Target: trans-3-hydroxy-L-proline dehydratase (lhpH) from Colwellia psychrerythraea.

Target sequence: MTKNIAQAAVKFEQWQPKIEQESYLTINSLECHTGGEPLRIITSGFPVLKGNTILAKANDCKQNYDQLRRALMFEPRGHADMYGAIITDAERDDSHFGAVFIHNEGYSSMCGHAVIALTKTAVESGVVARTGDVTQVVIDVPCGQIYAMAYSHNNVVKHVSFQCVPSFVYAKDQQVEVDGIGMVQFDIAYGGAFYAYVQASSLGLSLVPEQQEKLIAYGRKIKQAIIPQFEINHPTTAELSFLYGVIFIDDSPNQDVHSRNVCIFADGELDRSPTGSGVSGRIALHHAKQQIVLNETITIESILASSFSVRAIETVCFAGFDAVIPEVTGDAYVCGKGQWFINAEDPLKYGFLLR

Starting nanobody, numbered sequentially along the chain: QVQLVESGGGLVQAGGSLRLSCAASEHGFTNYAMAWFRRAPGKEREFVAAINRTGKKTYYADSVKGRFTISRDHAKNTVSLQMNSLRPEDTAVYYCAIKWGTGMDSTPDQYDWWGQGTRVTVSA

Co-folded model of the target and the binder:
Amino acid sequence: MTKNIAQAAVKFEQWQPKIEQESYLTINSLECHTGGEPLRIITSGFPVLKGNTILAKANDCKQNYDQLRRALMFEPRGHADMYGAIITDAERDDSHFGAVFIHNEGYSSMCGHAVIALTKTAVESGVVARTGDVTQVVIDVPCGQIYAMAYSHNNVVKHVSFQCVPSFVYAKDQQVEVDGIGMVQFDIAYGGAFYAYVQASSLGLSLVPEQQEKLIAYGRKIKQAIIPQFEINHPTTAELSFLYGVIFIDDSPNQDVHSRNVCIFADGELDRSPTGSGVSGRIALHHAKQQIVLNETITIESILASSFSVRAIETVCFAGFDAVIPEVTGDAYVCGKGQWFINAEDPLKYGFLLR
Amino acid sequence: QVQLVESGGGLVQAGGSLRLSCAASEHGFTNYAMAWFRRAPGKEREFVAAINRTGKKTYYADSVKGRFTISRDHAKNTVSLQMNSLRPEDTAVYYCAIKWGTGMDSTPDQYDWWGQGTRVTVSA
Repeated sequence: MTKNIAQAAVKFEQWQPKIEQESYLTINSLECHTGGEPLRIITSGFPVLKGNTILAKANDCKQNYDQLRRALMFEPRGHADMYGAIITDAERDDSHFGAVFIHNEGYSSMCGHAVIALTKTAVESGVVARTGDVTQVVIDVPCGQIYAMAYSHNNVVKHVSFQCVPSFVYAKDQQVEVDGIGMVQFDIAYGGAFYAYVQASSLGLSLVPEQQEKLIAYGRKIKQAIIPQFEINHPTTAELSFLYGVIFIDDSPNQDVHSRNVCIFADGELDRSPTGSGVSGRIALHHAKQQIVLNETITIESILASSFSVRAIETVCFAGFDAVIPEVTGDAYVCGKGQWFINAEDPLKYGFLLR
Repeated sequence: QVQLVESGGGLVQAGGSLRLSCAASEHGFTNYAMAWFRRAPGKEREFVAAINRTGKKTYYADSVKGRFTISRDHAKNTVSLQMNSLRPEDTAVYYCAIKWGTGMDSTPDQYDWWGQGTRVTVSA
């Protein structure tokens, strides 16, 4: 059907590693983004990970195949702030499939933008059979079992919703002196990770792509100033007892949305999406401040003006905290298919980052 | 989890032939080498034959060269061992195994996934 752009291009398109070249490994992927945040869904060629749980499979990858993570996340196959998911067998009998999350810095226990992309593609590829206009997809991830709902129109998944972990306010109305910035006011909340929430306008920041370097620099400085002064203790899981990032909040010029936020997480990564765990912590803050009621949906934009919607669907008591269960809704797009070659003789086979 | 299921074992008279087959589960095994090992009663597991991930290169233990042929079918995720001119010394439980990556290996510790085995008995 599609004609090549030139006669020579036919031969370029037909290139494959020769069967005699035993040094090549081939890995296949489906390329997606959710609100601008990338997801490389690894579908074949990767080693089958060992372990009875998704967490054990992630540990197997970390201990035995971490160079493959780098090969797929770093240049030239990936890029700075790249994100991926390795499809696995389900851990639980009532789950459809499992996923291990990978990125430039390592591994994640949960990832909202990935759940949205995985859910859409699982339904559209037939991994999960459609059950009407709404199809439930159940995914095992390192932190547990995720129930997602795919909303379709004319066999196209238009948006995905999923319920998040119990989300709660950790500390309100805090302040810290930050060298080169001054006194910074913030709240701390948990929506799958702990974040410090900061009003951008109070620091003269604008949540626009042109200020990305300043946003990253400020996020790093604020995080480093908070860490020695505030003890972060997750009530049930010691490994989660850390401040993951800073989320800057501001009004949006779009009158149809509630606000905008930009997450600077890990070691200075900027989330192109509104950040699923970030909006989950926000809805917990808004509920605790009596700014919203249950089932009231707000729409929050990213730095790219992509959006998630979020609501608190119920209240729960979580380890002594007054928590809510957020529901996050977003859209994903398939933007490519990948066939990646790793040549054992290539001195750069495991990738590099130039930032 | 990966499941490997061997078949084709049985009783055969010396000089006869058997064909072993190993079916891998529905996972993709594009980047896997495949091998056969065997264990005779009272002995350690020993290497029999290997085939690389493309199917182009094979390697055999000296004791079976010329008599055994390893092959694979990528579409069916199977590996086979044609065993001709069988001897009583070939009596063993035969195991298939697979290894991710480039190359082949005769060392059992290098293999990631193993079958349960199929018994071959060669009568005098």

All structures and outcomes were computed rather than measured, with each effect taken from a comparison of predicted interfaces.

## Step 1: G28W and N31T

Once G28W and N31T were made in CDR1, the binder was predicted to grip about as tightly as its parent, the starting design. Asn31 had rested against target Leu25 and hydrogen-bonded to the backbone of Thr26 and Gly45, while Gly28 had no steady partner. The variant sat differently, with Trp28 against target Tyr151 and Thr31 against target Ser309, so the tie said little about their fit at the original site. The parent stayed.

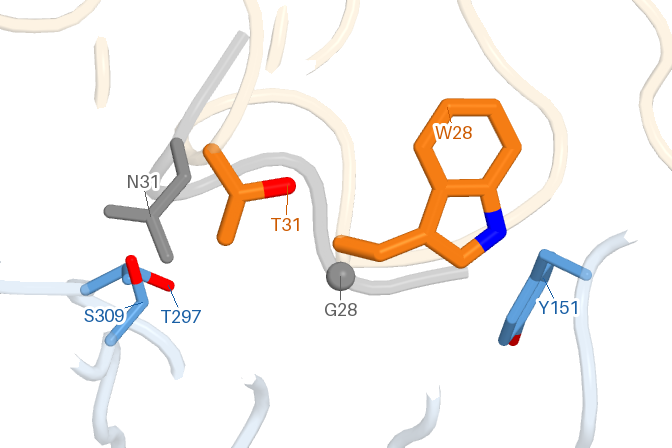
G28W and N31T near target Tyr151, Thr297 and Ser309, with the old binder laid onto the new pose (old side chains gray, new ones orange, target residues blue). Throughout, dashed lines are the polar contacts of just the one model drawn; the text counts only contacts that most of the models share.

## Step 2: G28E and R53Y

With G28E and R53Y in place, predicted binding fell sharply. Arg53 in CDR2 had hydrogen-bonded to the backbone of target Gln21, Glu22 and Tyr24, a network that tyrosine probably could not reproduce. The variant had no reliable placement, however, and neither edit could be blamed alone. Both were dropped.

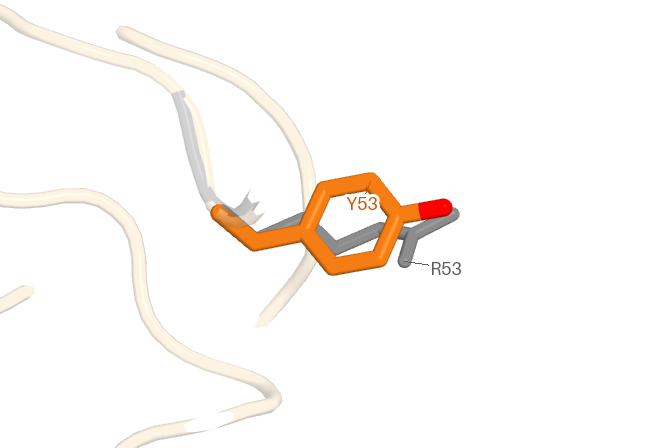
R53Y, with the old binder laid onto the new pose and no target residue close enough to draw.

## Step 3: N31W and K56Y

On this prediction, N31W and K56Y made binding far weaker. They removed the Asn31 amide that bonded to the target backbone and the CDR2 lysine that formed a salt bridge with target Glu20. Tryptophan may have been too bulky for that close backbone approach, but the complex was too uncertain to tell. The parent stayed.

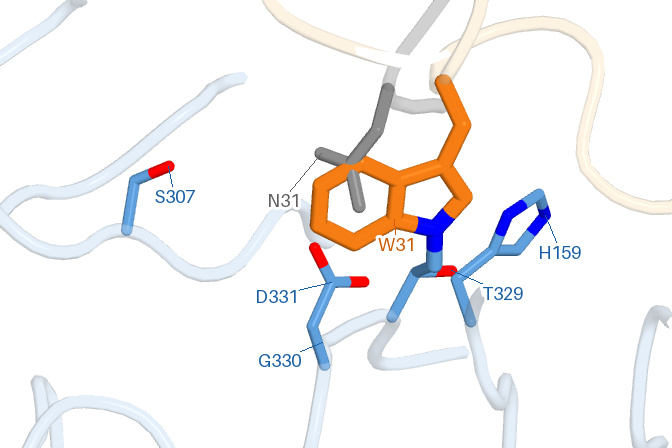
N31W near target His159, Ser307 and Thr329, with the old binder overlaid on the new pose.

## Step 4: G28D and K56G

Predicted affinity for G28D with K56G was improved. Where glycine had offered no side chain, Asp28 lay against target Ser44 and hydrogen-bonded to the Gly45 backbone. Gly56 gave up the salt bridge to target Glu20 and made no lasting contact. The added CDR1 anchor or a more flexible CDR2 could each have helped. This variant became the parent.

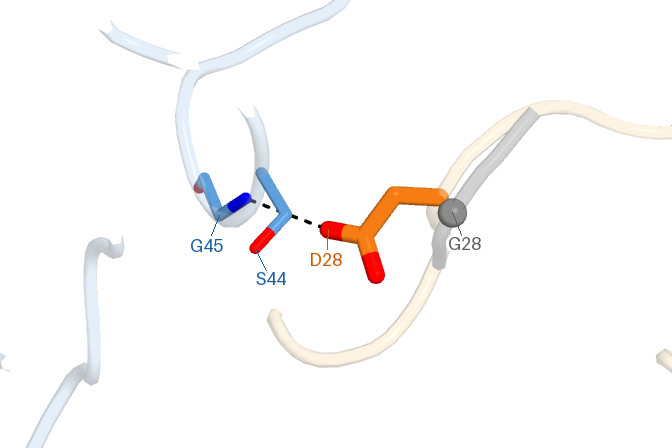
G28D beside target Ser44 and Gly45.

## Step 5: H27K

Put simply, H27K left the modelled binder sticking much as before. His27 in CDR1 had touched target Val48 and hydrogen-bonded to Asp89, whereas Lys27 made only a salt bridge to Asp89. The charge pairing seemed to offset the lost packing and no more. The edit was not kept.

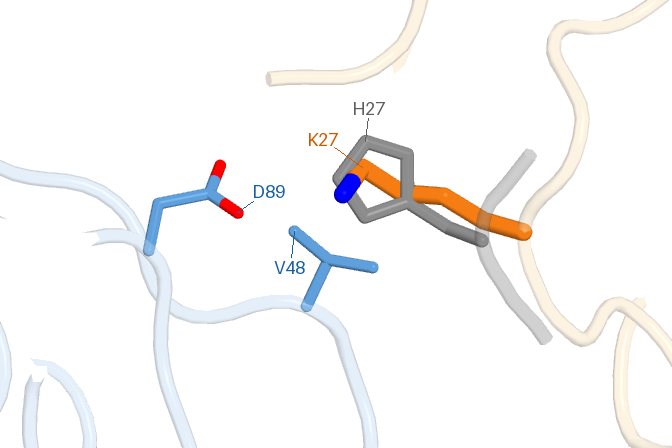
H27K beside target Val48 and Asp89.

## Step 6: D28E and G56K

Once D28E and G56K were made, the binder was expected to grip far more loosely than the parent. No dependable pose emerged. Glutamate kept the charge of Asp28 but added a methylene, perhaps overshooting target Ser44 and Gly45, although the restored Lys56 could also have contributed. Neither edit was kept.

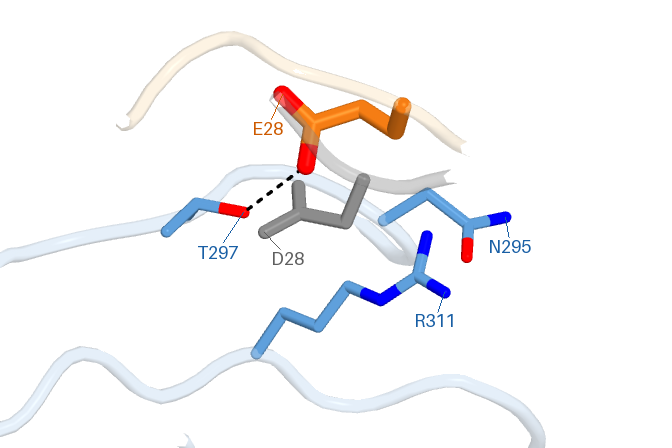
D28E near target Asn295, Thr297 and Arg311, with the old binder laid onto the new pose.

## Step 7: G56K and K57V

With G56K and K57V in CDR2, computed binding fell steeply. In the parent, Lys57 had lain against target Glu22 and formed a salt bridge with it, which a short, uncharged valine could not do. The variant could not be placed with confidence, and the share due to Lys56 was unknown. The parent stayed.

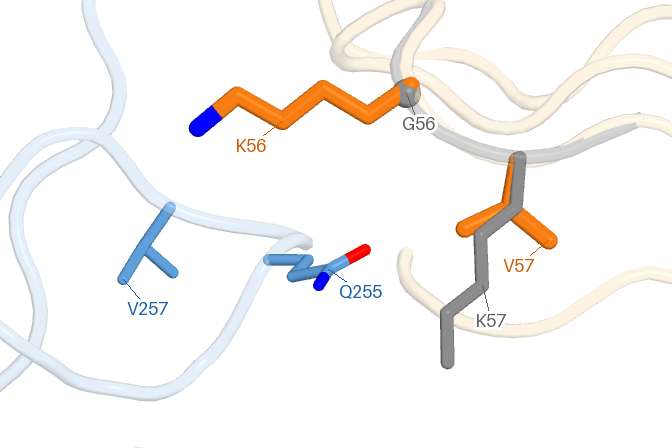
G56K and K57V near target Gln255 and Val257, with the old binder overlaid on the new pose.

## Step 8: G56K and D112R

On this prediction, G56K and D112R made binding much weaker. Asp112 in CDR3 had hydrogen-bonded through its backbone to target Lys50, and arginine may have repelled that lysine, though no trustworthy pose showed it. G56K had now accompanied three large losses, but never alone, and the starting design had accommodated Lys56. Both edits were dropped.

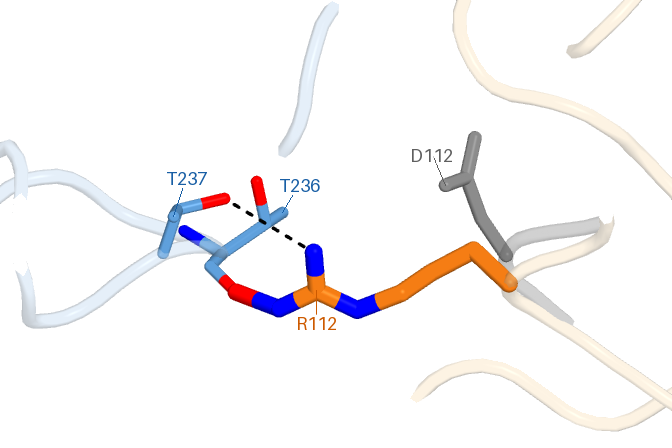
D112R near target Thr236 and Thr237, with the old binder laid onto the new pose.

## Step 9: H27Y and T102L

Predicted affinity for H27Y with T102L was improved. Tyr27 kept histidine's contact with target Val48 and its hydrogen bond to Asp89, and also packed against Asp89. In CDR3, Leu102 retained threonine's contacts with target Ser23 and Leu25 and reached Glu22 as well. Both larger side chains plausibly covered more surface, but their effects were not separated. The pair was carried forward.

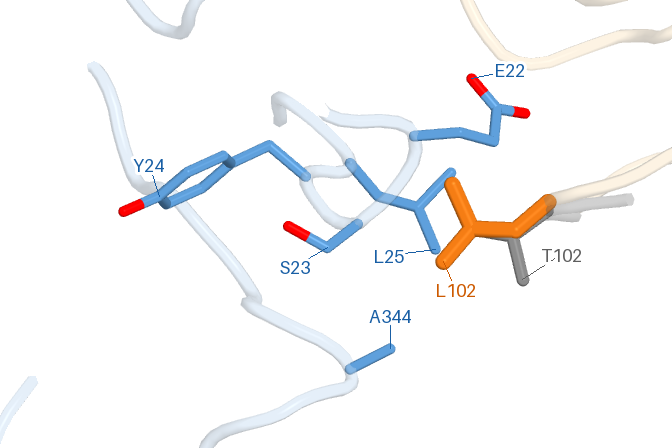
T102L among target Glu22, Ser23, Tyr24, Leu25 and Ala344.

## Step 10: W100H and G103N

Put simply, W100H and G103N made the modelled binder stick far less tightly. Trp100 in CDR3 had nestled against target Leu25, Pro47 and Leu68 while bonding to the Gly45 backbone, and the backbone of Gly103 had bonded to target Glu22. Histidine may have underfilled the hydrophobic patch, or asparagine may have distorted the loop. The pose was too uncertain to decide, and the parent stayed.

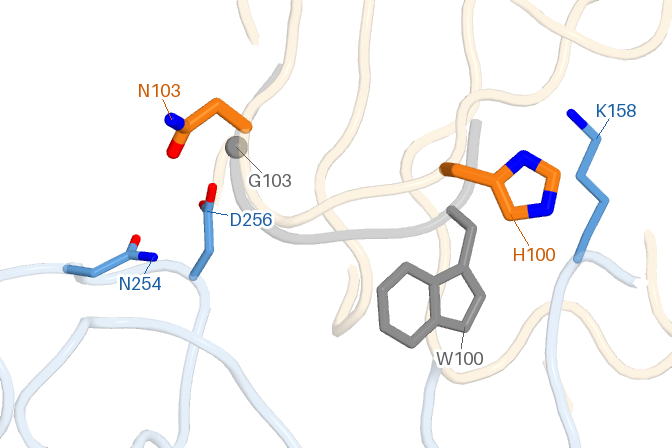
W100H and G103N near target Lys158, Asn254 and Asp256, with the old binder overlaid on the new pose.

## Step 11: L102Q

Once L102Q was made, the binder was predicted to grip more loosely than the parent. Gln102 still touched target Ser23 and Leu25, gained Ala344 and bonded to the Ser23 backbone, but lost Glu22. Elsewhere, binder Gln1 gained a hydrogen bond to target Asn52 and Arg53 met target Leu25, while Asp28 left target Ser44. The contacts alone did not explain the loss; burying a polar amide beside Leu25 may have cost more than it returned. Leu102 stayed.

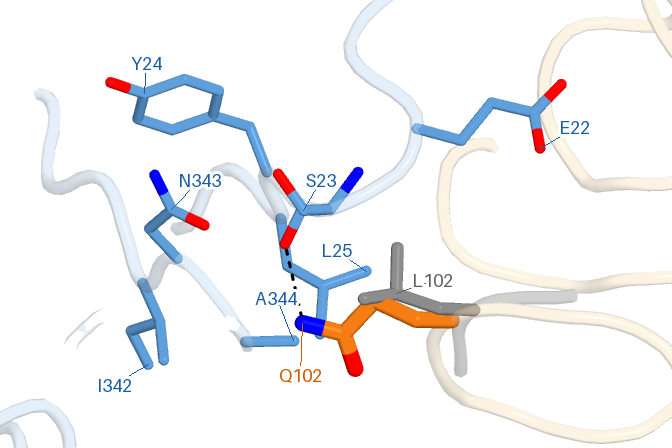
L102Q among target Glu22 to Leu25 and Ile342 to Ala344.

## Step 12: N52S and W100Y

With N52S and W100Y in place, predicted binding rose slightly. Ser52 in CDR2 kept asparagine's hydrogen bond to target Glu22 but not its packing, and binder Thr54 now made both kinds of contact with Glu22. Tyr100 preserved the bond to the target's Gly45 backbone and the contacts with Pro47 and Leu68, exchanging Leu25 for Phe46 and Tyr65. Binder Leu102 also reached target Ala344. Tyrosine apparently served, like tryptophan, as a large ring bearing a hydrogen-bond donor, though the small gain belonged to the pair. This became the parent.

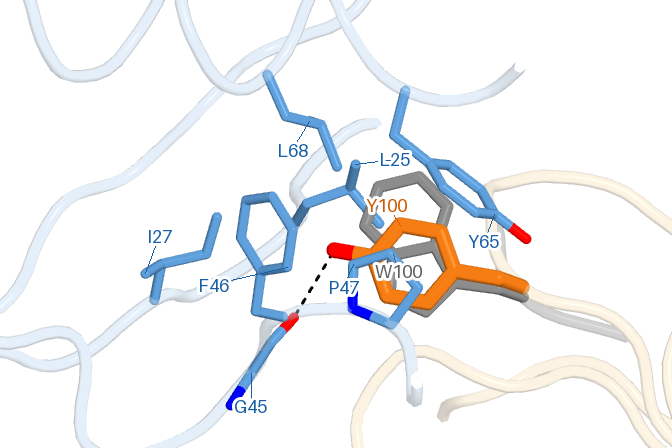
W100Y among target Leu25, Gly45, Phe46, Pro47, Tyr65 and Leu68.

## Step 13: Y27W

On this prediction, Y27W made binding weaker. Trp27 still lay against target Val48 but lost both the packing and the hydrogen bond with Asp89, suggesting that its indole could not present a donor where one was needed. Binder Tyr100 also lost target Tyr65, and Leu102 lost target Ala344. Tyr27 stayed.

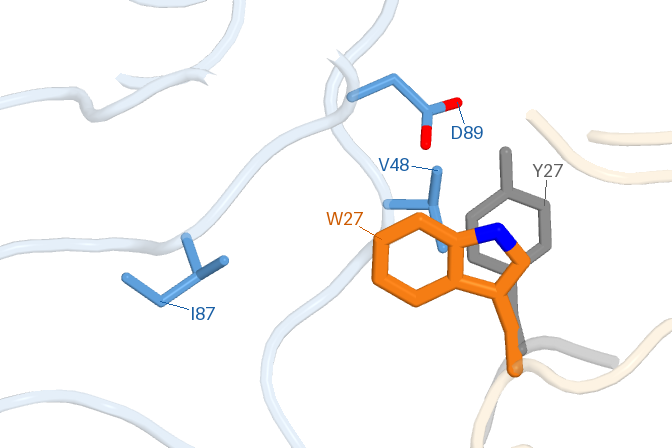
Y27W beside target Val48, Ile87 and Asp89.

## Step 14: Y100N

Predicted affinity for Y100N was severely compromised. The variant had no convincing pose, but this lone edit tied the loss to position 100. Asparagine was probably too small and polar to cover target Phe46, Pro47, Tyr65 and Leu68 while reaching the Gly45 backbone. The parent stayed.

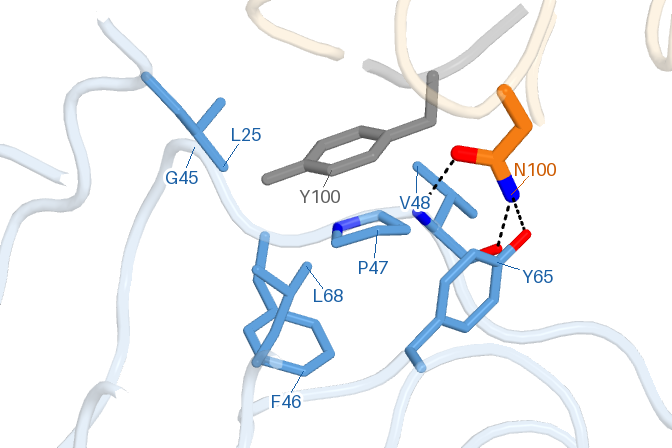
Y100N among target Leu25, Gly45 to Val48, Tyr65 and Leu68.

## The best design

The step 12 variant ranked best, with predicted binding far stronger than the start. It carried H27Y, G28D, N52S, K56G, W100Y and T102L.

Final sequence: QVQLVESGGGLVQAGGSLRLSCAASEYDFTNYAMAWFRRAPGKEREFVAAISRTGGKTYYADSVKGRFTISRDHAKNTVSLQMNSLRPEDTAVYYCAIKYGLGMDSTPDQYDWWGQGTRVTVSA

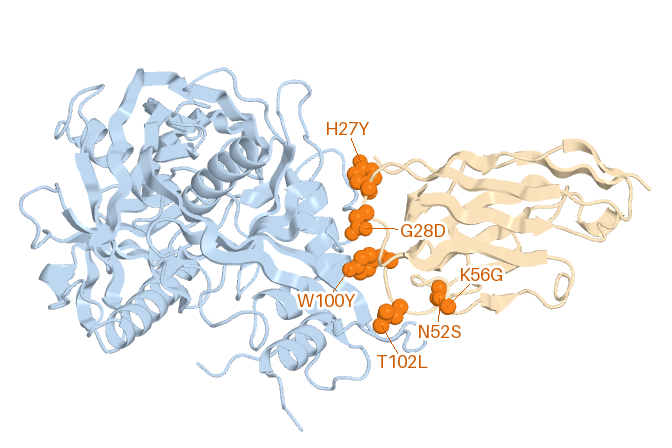
The whole final complex, with the target pale blue, the binder pale orange and side chains that differ from the start as orange spheres.

## What the target wants

In CDR3, the predictions favored a large aromatic with a hydrogen-bond donor at position 100, covering target Pro47 and Leu68 and bonding to the Gly45 backbone. At 102, they preferred nonpolar leucine to glutamine beside target Leu25.

In CDR1, they favored tyrosine at 27, engaging both target Val48 and Asp89, and short polar side chains, Asp28 and Asn31, bonding to the target backbone. The favored CDR2 combined Gly56 with Ser52, Thr54 and Lys57 around target Glu22, and Arg53 on the backbone of target Tyr24.

The clearest choices to avoid were Asn100, Gln102 and Trp27, each predicted to weaken binding on its own. Glu28, Trp31, Tyr53, Tyr56, a restored Lys56, Val57, His100, Asn103 and Arg112 accompanied large predicted losses only within paired edits, so their individual costs remained uncertain.